Thioredoxin and an Antibody: Predict the Effect of Each Change

The target is thioredoxin from a bacterium of the PVC group.

Target sequence: MPGRIQEAGANEFDSIVASGVVLVDFWAQWCGPCLMQIPILEKVAQKWGDRVKFVKVNVDQNTSIAARHGIRSIPILLLYKDGRVVRQLVGVQSETALDSVLEAVTAAGS

Starting antibody, heavy and light variable domains, each numbered sequentially from its own first residue: VH: QVQLQESGPGLVAPSQSLSITCTVSGFSLTDYAVNWVRQPPGKGLEWLGMIRGSGFTAYNSALKSRLSISKDNSKSQVFLKMNSLHTDDTARYYCARQSSKGMDYWGQGTTLTVSS VL: DIVLTQSPASLSASVGETVTITCRASGNVHGILAWYQQKQGKSPQLLVYSTSYLADGVPSRFSGSGSGTQYSLKINSLQPEDFGSYYCQHYWIPPYTFGGGTKLEIK

Every structure and every effect described here is computed, resting on how a structure prediction model scores the interface, and none of it has been measured.

The first incumbent, meaning the best design so far, is the starting antibody itself. Gly53 sits in the second CDR loop of the heavy chain, where its backbone hydrogen-bonds to Asp60 of the target. The change is heavy G53Y, which puts a large aromatic side chain where there was none. Would G53Y help or hurt the interaction with the target?

Prediction: Hurt, and badly. The mutant is predicted to be far worse, so the starting antibody remains the incumbent. The model no longer places Tyr53 with any confidence, so its new contacts can't be read. A likely reason is size: glycine fits close to Asp60, and a bulky ring may not.

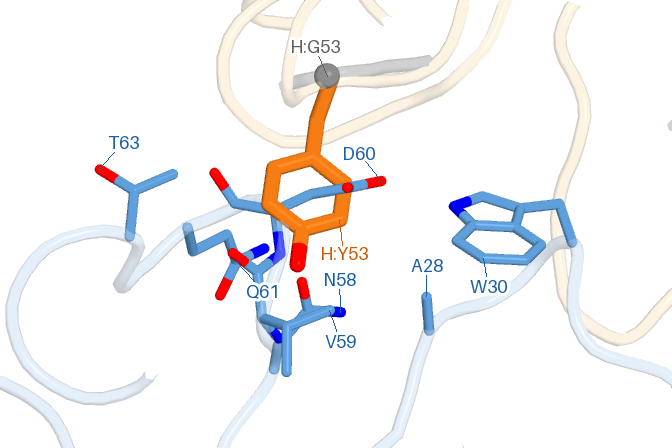
Close-up of heavy G53Y, with the variant laid onto the earlier design's pose: the old residue is gray, the new one orange, and target residues including Trp30, Asp60 and Gln61 are blue. Throughout, dashed lines are the polar contacts of just the one model drawn; some don't hold up in repeat predictions, and the text doesn't count them.

The next mutant joins two changes, heavy G53K/light Y91D. Gly53 again offers its backbone hydrogen bond to Asp60. Light Tyr91, in the third CDR loop of the light chain, lies against target Leu35. The new lysine is long and positively charged, and the new aspartate is small and negatively charged. Is the G53K/Y91D variant predicted to be the better binder here?

Prediction: No, predicted far worse, and the incumbent stays. Neither new residue is positioned reliably by the model. Placing a charged aspartate beside the greasy Leu35 is a plausible problem, and so is adding a long side chain at 53, but the two changes came together and the blame can't be divided.

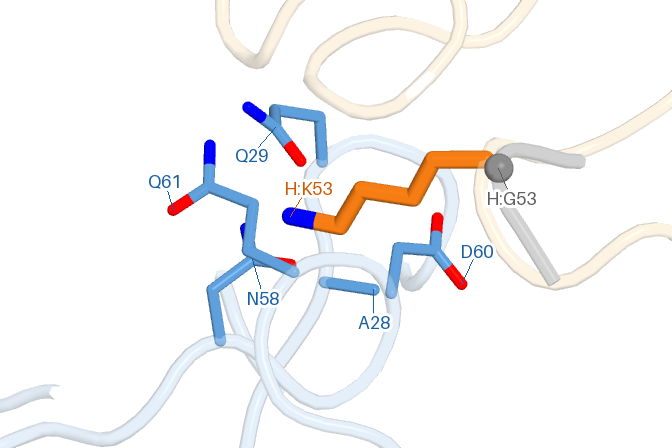
Close-up of heavy G53K, with the variant laid onto the earlier design's pose, near target residues Gln29, Asp60 and Gln61.

Light Tyr91 now changes alone, in light Y91H. In the incumbent its ring rests on Leu35 of the target. Histidine keeps a ring, but a smaller and more polar one. Label the Y91H variant as gain, loss, or neutral with respect to binding.

Prediction: Gain. The mutant is predicted to be better and becomes the new incumbent. His91 makes only light contact with Trp30, Gly32 and Leu35, so the visible contacts don't account for the improvement. Perhaps a smaller ring simply suits this spot better.

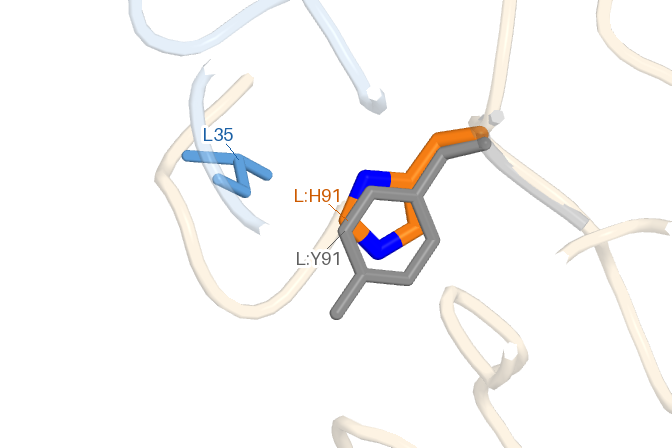
Close-up of light Y91H beside target residue Leu35.

Ser54 of the heavy chain follows Gly53 in the second CDR loop, and in the incumbent it lightly touches Asp60 and Thr63 of the target. The change is heavy S54V, a small polar residue for a somewhat larger greasy one. Would S54V help or hurt the interaction with the target?

Prediction: Hurt. The mutant is predicted to be worse, and the incumbent with His91 is kept. Val54 still only grazes Asp60 and Thr63, adding Val59, while the neighboring Gly53 loses its backbone hydrogen bond to Asp60. That lost bond probably matters more than a little extra greasy surface beside a charged residue.

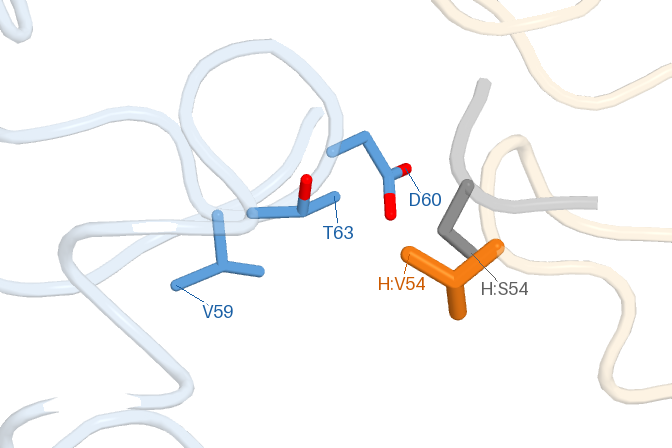
Close-up of heavy S54V near target residues Val59, Asp60 and Thr63.

Back at heavy position 53, the change is G53L. The incumbent's glycine gives its backbone hydrogen bond to Asp60, and leucine would add a greasy side chain of moderate size. Is the G53L variant predicted to be the better binder here?

Prediction: No, predicted worse, so the incumbent holds. Leu53 lies against Asp60 and Gln61, but the backbone hydrogen bond is gone. Around it, heavy Arg52 gains a salt bridge with Asp60, and heavy Asp31 gains hydrogen bonds to Gln29 and Gln61 while no longer packing against Gln61. Heavy Gln98 also loses its hold on Trp30. More contacts in one place do not guarantee a better prediction. The likely reason is that a greasy side chain suits these polar and charged neighbors poorly.

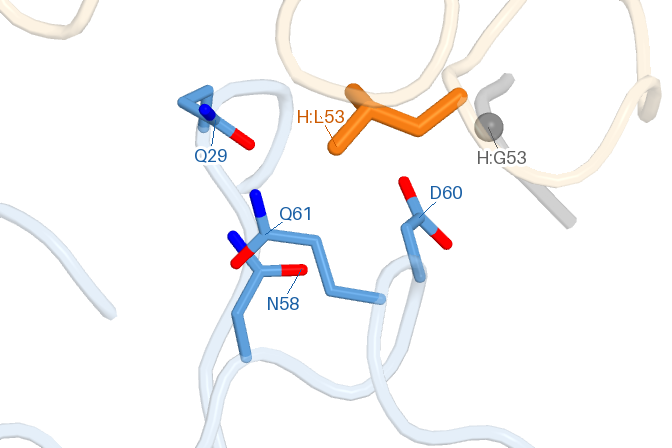
Close-up of heavy G53L near target residues Gln29, Asn58, Asp60 and Gln61.

Two neighbors in the third CDR loop of the heavy chain change together, in Q98L/S99A. In the incumbent Gln98 rests against target Trp30, and Ser99 lightly touches target Gln29. Both replacements give up a polar group. Label the Q98L/S99A variant as gain, loss, or neutral with respect to binding.

Prediction: Loss. The mutant is predicted to be worse and is set aside. Leu98 still covers Trp30 and Ala99 still brushes Gln29, so the listed contacts hardly change and don't explain the drop. Lost polarity may be the cause, but nothing here shows which of the two changes is responsible.

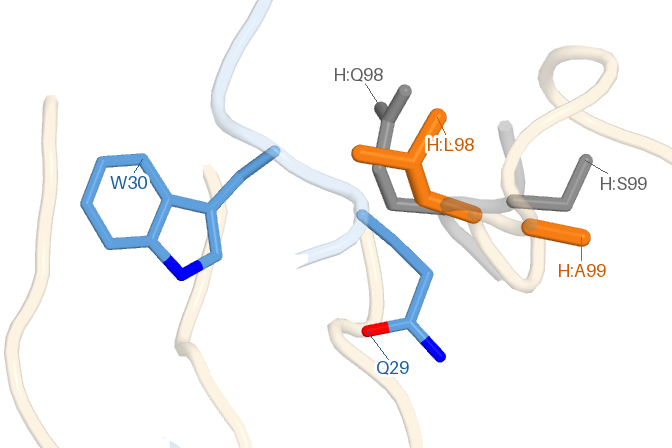
Close-up of heavy Q98L and S99A near target residues Gln29 and Trp30.

Light Tyr96 sits in the third CDR loop of the light chain, and its side chain hydrogen-bonds to the backbone of target Trp30. The change is light Y96F, which keeps the aromatic ring and removes the hydroxyl. Would Y96F help or hurt the interaction with the target?

Prediction: Neither, really. The mutant is predicted to be about equal to the incumbent, which therefore stays. Phe96 packs against Trp30 instead of hydrogen-bonding to it. Aromatic contact with the tryptophan probably makes up for the missing bond.

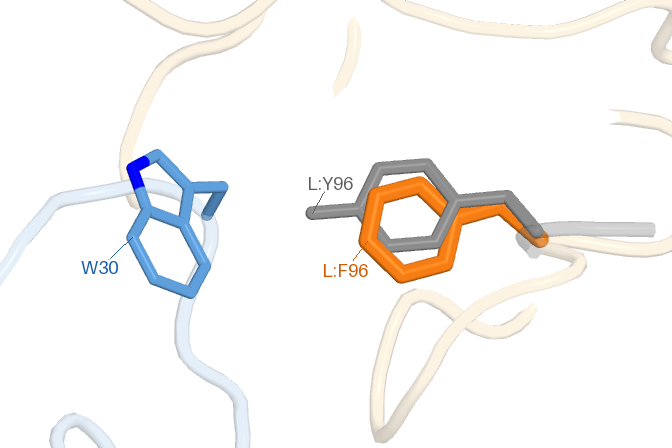
Close-up of light Y96F beside target residue Trp30.

Heavy Met50, in the second CDR loop, lays its long, greasy side chain against target Trp30. The change is heavy M50T, to a shorter and more polar residue. Is the M50T variant predicted to be the better binder here?

Prediction: No, predicted worse, and methionine is kept in the incumbent. Thr50 holds no lasting contact with the target. Heavy Ala33 moves into contact with Trp30, but that seems not to be enough. Threonine is probably too small to cover the tryptophan as methionine does.

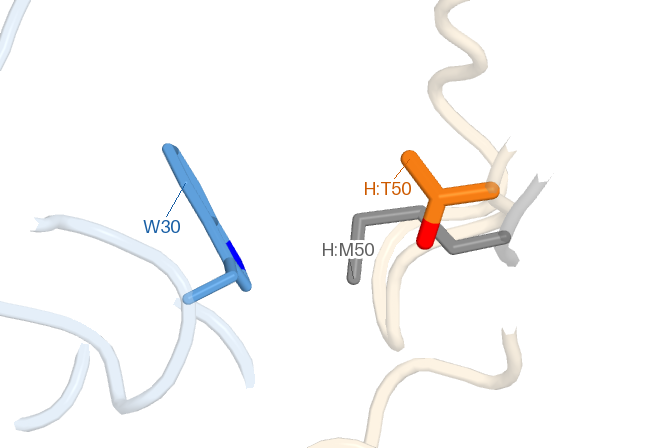
Close-up of heavy M50T beside target residue Trp30.

Heavy Met50 changes again, this time with a light-chain partner, in heavy M50Q/light I32P. Met50 covers Trp30, while light Ile32, in the first CDR loop of the light chain, nestles against Gly32 and Leu35 of the target. Glutamine is about as long as methionine but polar, and proline is rigid. Label the M50Q/I32P variant as gain, loss, or neutral with respect to binding.

Prediction: Loss, and a large one. The mutant is predicted to be far worse, so the incumbent is unchanged. The model gives no trustworthy placement for either new residue. A polar side chain against Trp30 and a rigid proline in a loop are both plausible faults, and this pairing cannot separate them.

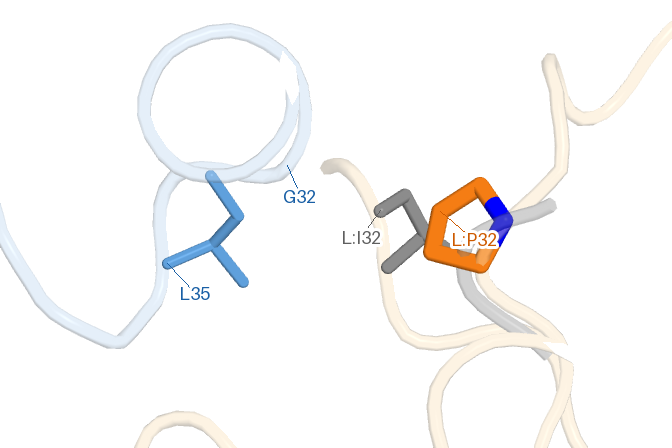
Close-up of light I32P, with the variant laid onto the earlier design's pose, near target residues Gly32 and Leu35.

Another pair is heavy M50Y/light W92N. Met50 still lies on Trp30. Light Trp92, in the third CDR loop, covers Gly32, Pro33 and Met36 of the target, and its backbone hydrogen-bonds with that of Gly32. Would M50Y/W92N help or hurt the interaction with the target?

Prediction: Hurt, severely. The mutant is predicted to be far worse, and the incumbent stands. Neither Tyr50 nor Asn92 is placed with confidence. Exchanging a broad aromatic surface for a small polar side chain likely costs a good deal, though the share owed to Tyr50 is unknown.

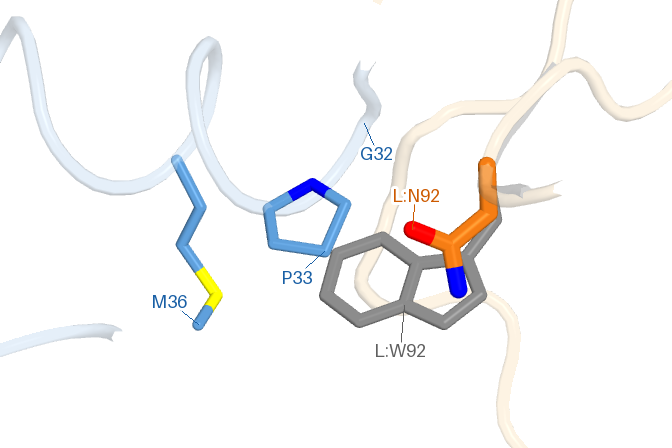
Close-up of light W92N, with the variant laid onto the earlier design's pose, near target residues Gly32, Pro33 and Met36.

Ser100, in the third CDR loop of the heavy chain, rests against target Leu35. The change is heavy S100T, which keeps the hydroxyl and adds one methyl group. Is the S100T variant predicted to be the better binder here?

Prediction: Yes, predicted better, and the mutant becomes the new incumbent, now carrying His91 and Thr100. Thr100 reaches Trp27 and Gln29 as well as Leu35. The added methyl group probably fills space beside these residues that serine leaves open.

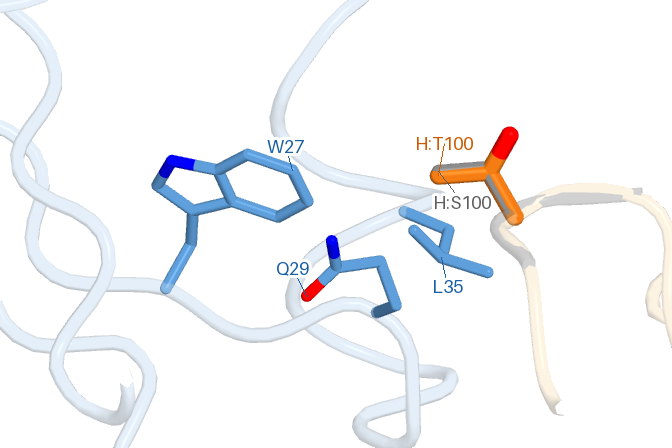
Close-up of heavy S100T near target residues Trp27, Gln29 and Leu35.

Light Ile93 sits next to Trp92 and packs against target Pro33. The change is light I93V, which trims the side chain by one carbon and leaves it greasy. Label the I93V variant as gain, loss, or neutral with respect to binding.

Prediction: Neutral. The mutant is predicted to be comparable, so the incumbent keeps Ile93. Val93 covers Pro33 just as isoleucine did, and the two side chains are probably alike enough to be interchangeable here.

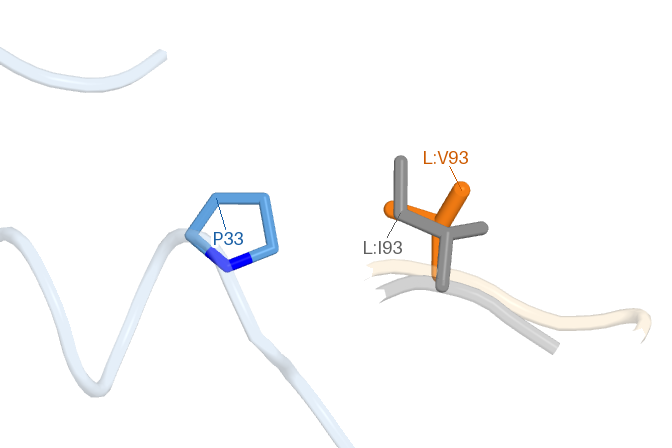
Close-up of light I93V beside target residue Pro33.

The same light-chain change now comes with one in the second heavy CDR loop, as heavy R52S/light I93V. Arg52 lies against target Trp30, and Ile93 against Pro33. Serine is much shorter than arginine and carries no charge. Would R52S/I93V help or hurt the interaction with the target?

Prediction: Neither, really. The mutant is predicted to be about level with the incumbent, which is retained. Ser52 still touches Trp30 and also hydrogen-bonds to Asp60. Heavy Ser54 gains a hydrogen bond to Asp60 too, heavy Ala33 reaches Trp30, and Val93 stays on Pro33. These new contacts may offset the loss of the larger, charged arginine.

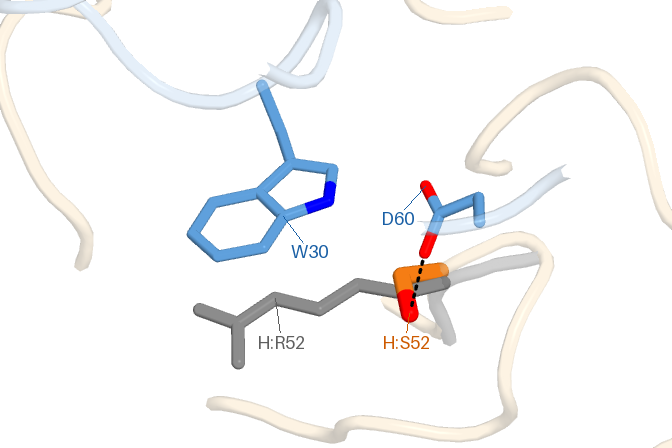
Close-up of heavy R52S near target residues Trp30 and Asp60.

I93V appears once more, paired with a different heavy-chain change, in heavy F56A/light I93V. Phe56 is in the second CDR loop but makes no lasting contact with the target, while Ile93 packs on Pro33. Alanine removes the whole aromatic ring. Is the F56A/I93V variant predicted to be the better binder here?

Prediction: Yes, predicted better, and this mutant takes over as the incumbent. Ala56 touches the target no more than Phe56 did, and Val93 keeps its place on Pro33, so the contacts leave the gain unexplained. I93V alone came out neutral, which points toward F56A, though F56A has not been tried by itself. One possibility is that a large greasy ring with no partner on the target is better removed.

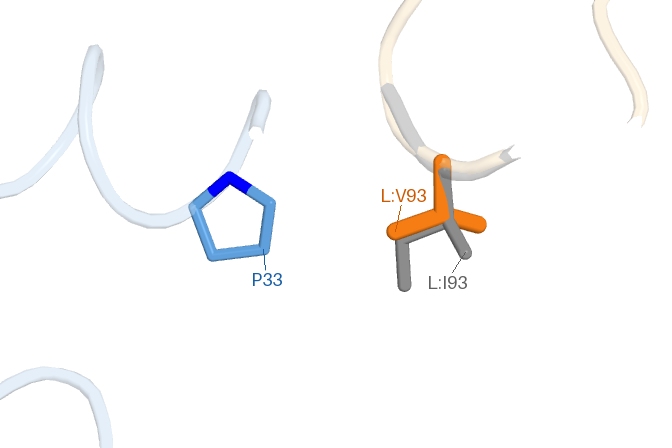
Close-up of light I93V beside target residue Pro33.

Light position 96 returns with Y96E. In the incumbent, the side chain of Tyr96 hydrogen-bonds to the backbone of Trp30. Glutamate is polar but has no ring, and it brings a negative charge. Label the Y96E variant as gain, loss, or neutral with respect to binding.

Prediction: Loss. The mutant is predicted to be worse, and the incumbent is not replaced. Glu96 only skims Trp30. Since phenylalanine came out level at this position, the aromatic ring is probably what counts, and glutamate lacks it.

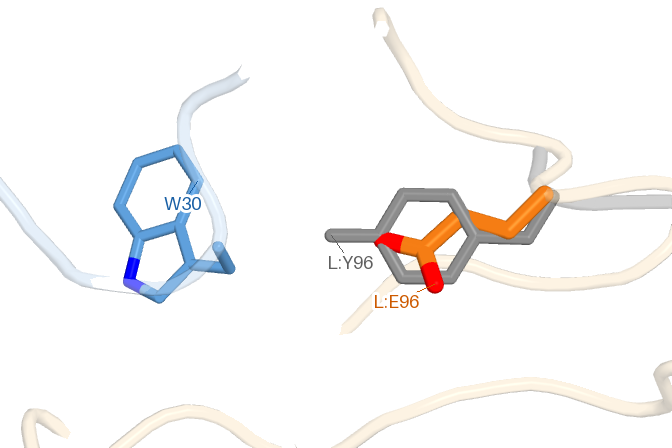
Close-up of light Y96E beside target residue Trp30.

The overall best design is therefore the starting antibody with heavy F56A and S100T and light Y91H and I93V. It is predicted to be far better than the start, with moderate confidence in its modelled interface.

Best design, heavy and light variable domains: VH: QVQLQESGPGLVAPSQSLSITCTVSGFSLTDYAVNWVRQPPGKGLEWLGMIRGSGATAYNSALKSRLSISKDNSKSQVFLKMNSLHTDDTARYYCARQSTKGMDYWGQGTTLTVSS VL: DIVLTQSPASLSASVGETVTITCRASGNVHGILAWYQQKQGKSPQLLVYSTSYLADGVPSRFSGSGSGTQYSLKINSLQPEDFGSYYCQHHWVPPYTFGGGTKLEIK

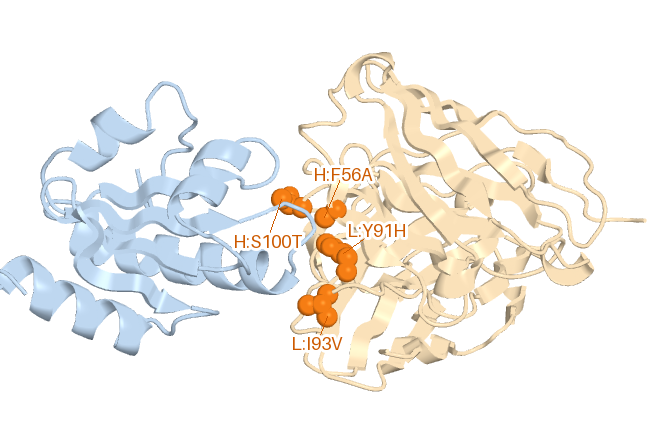
The whole final complex, with the target in pale blue, the binder in pale orange, and the side chains that differ from the start as orange spheres.

What does this target want from a binder? The site surrounds thioredoxin's well-known Cys-Gly-Pro-Cys active-site motif, and its most prominent feature is the exposed Trp30. The predictions favor covering that tryptophan with heavy Met50, a long greasy side chain; threonine is predicted to be worse there, and glutamine and tyrosine failed only in company with other changes. Light position 96 calls for an aromatic residue, tyrosine or phenylalanine, and not an acid. Heavy Arg52 also touches Trp30, but serine appears to be tolerated in its place.

Beside Asp60, the predictions favor a small, close-fitting loop. Heavy Gly53 should stay glycine, since every larger residue tried there did worse, although lysine was tested only alongside another change. Heavy Ser54 is better left small and polar than made greasy.

Around Gly32, Pro33, Leu35 and Met36, the modelled contacts come from light Ile32, Trp92 and residue 93, where isoleucine and valine look equivalent. Keeping Ile32 and Trp92 is the cautious choice, since their replacements were tried only in pairs that did far worse. Heavy position 100 favors threonine over serine, and light position 91 favors histidine over tyrosine, while aspartate there remains suspect but unproven. Heavy Gln98 and Ser99 are best left alone together, since their joint loss of polarity is predicted to hurt. Finally, a large greasy residue that touches nothing, like heavy Phe56, is worth questioning, though the evidence for removing it is indirect.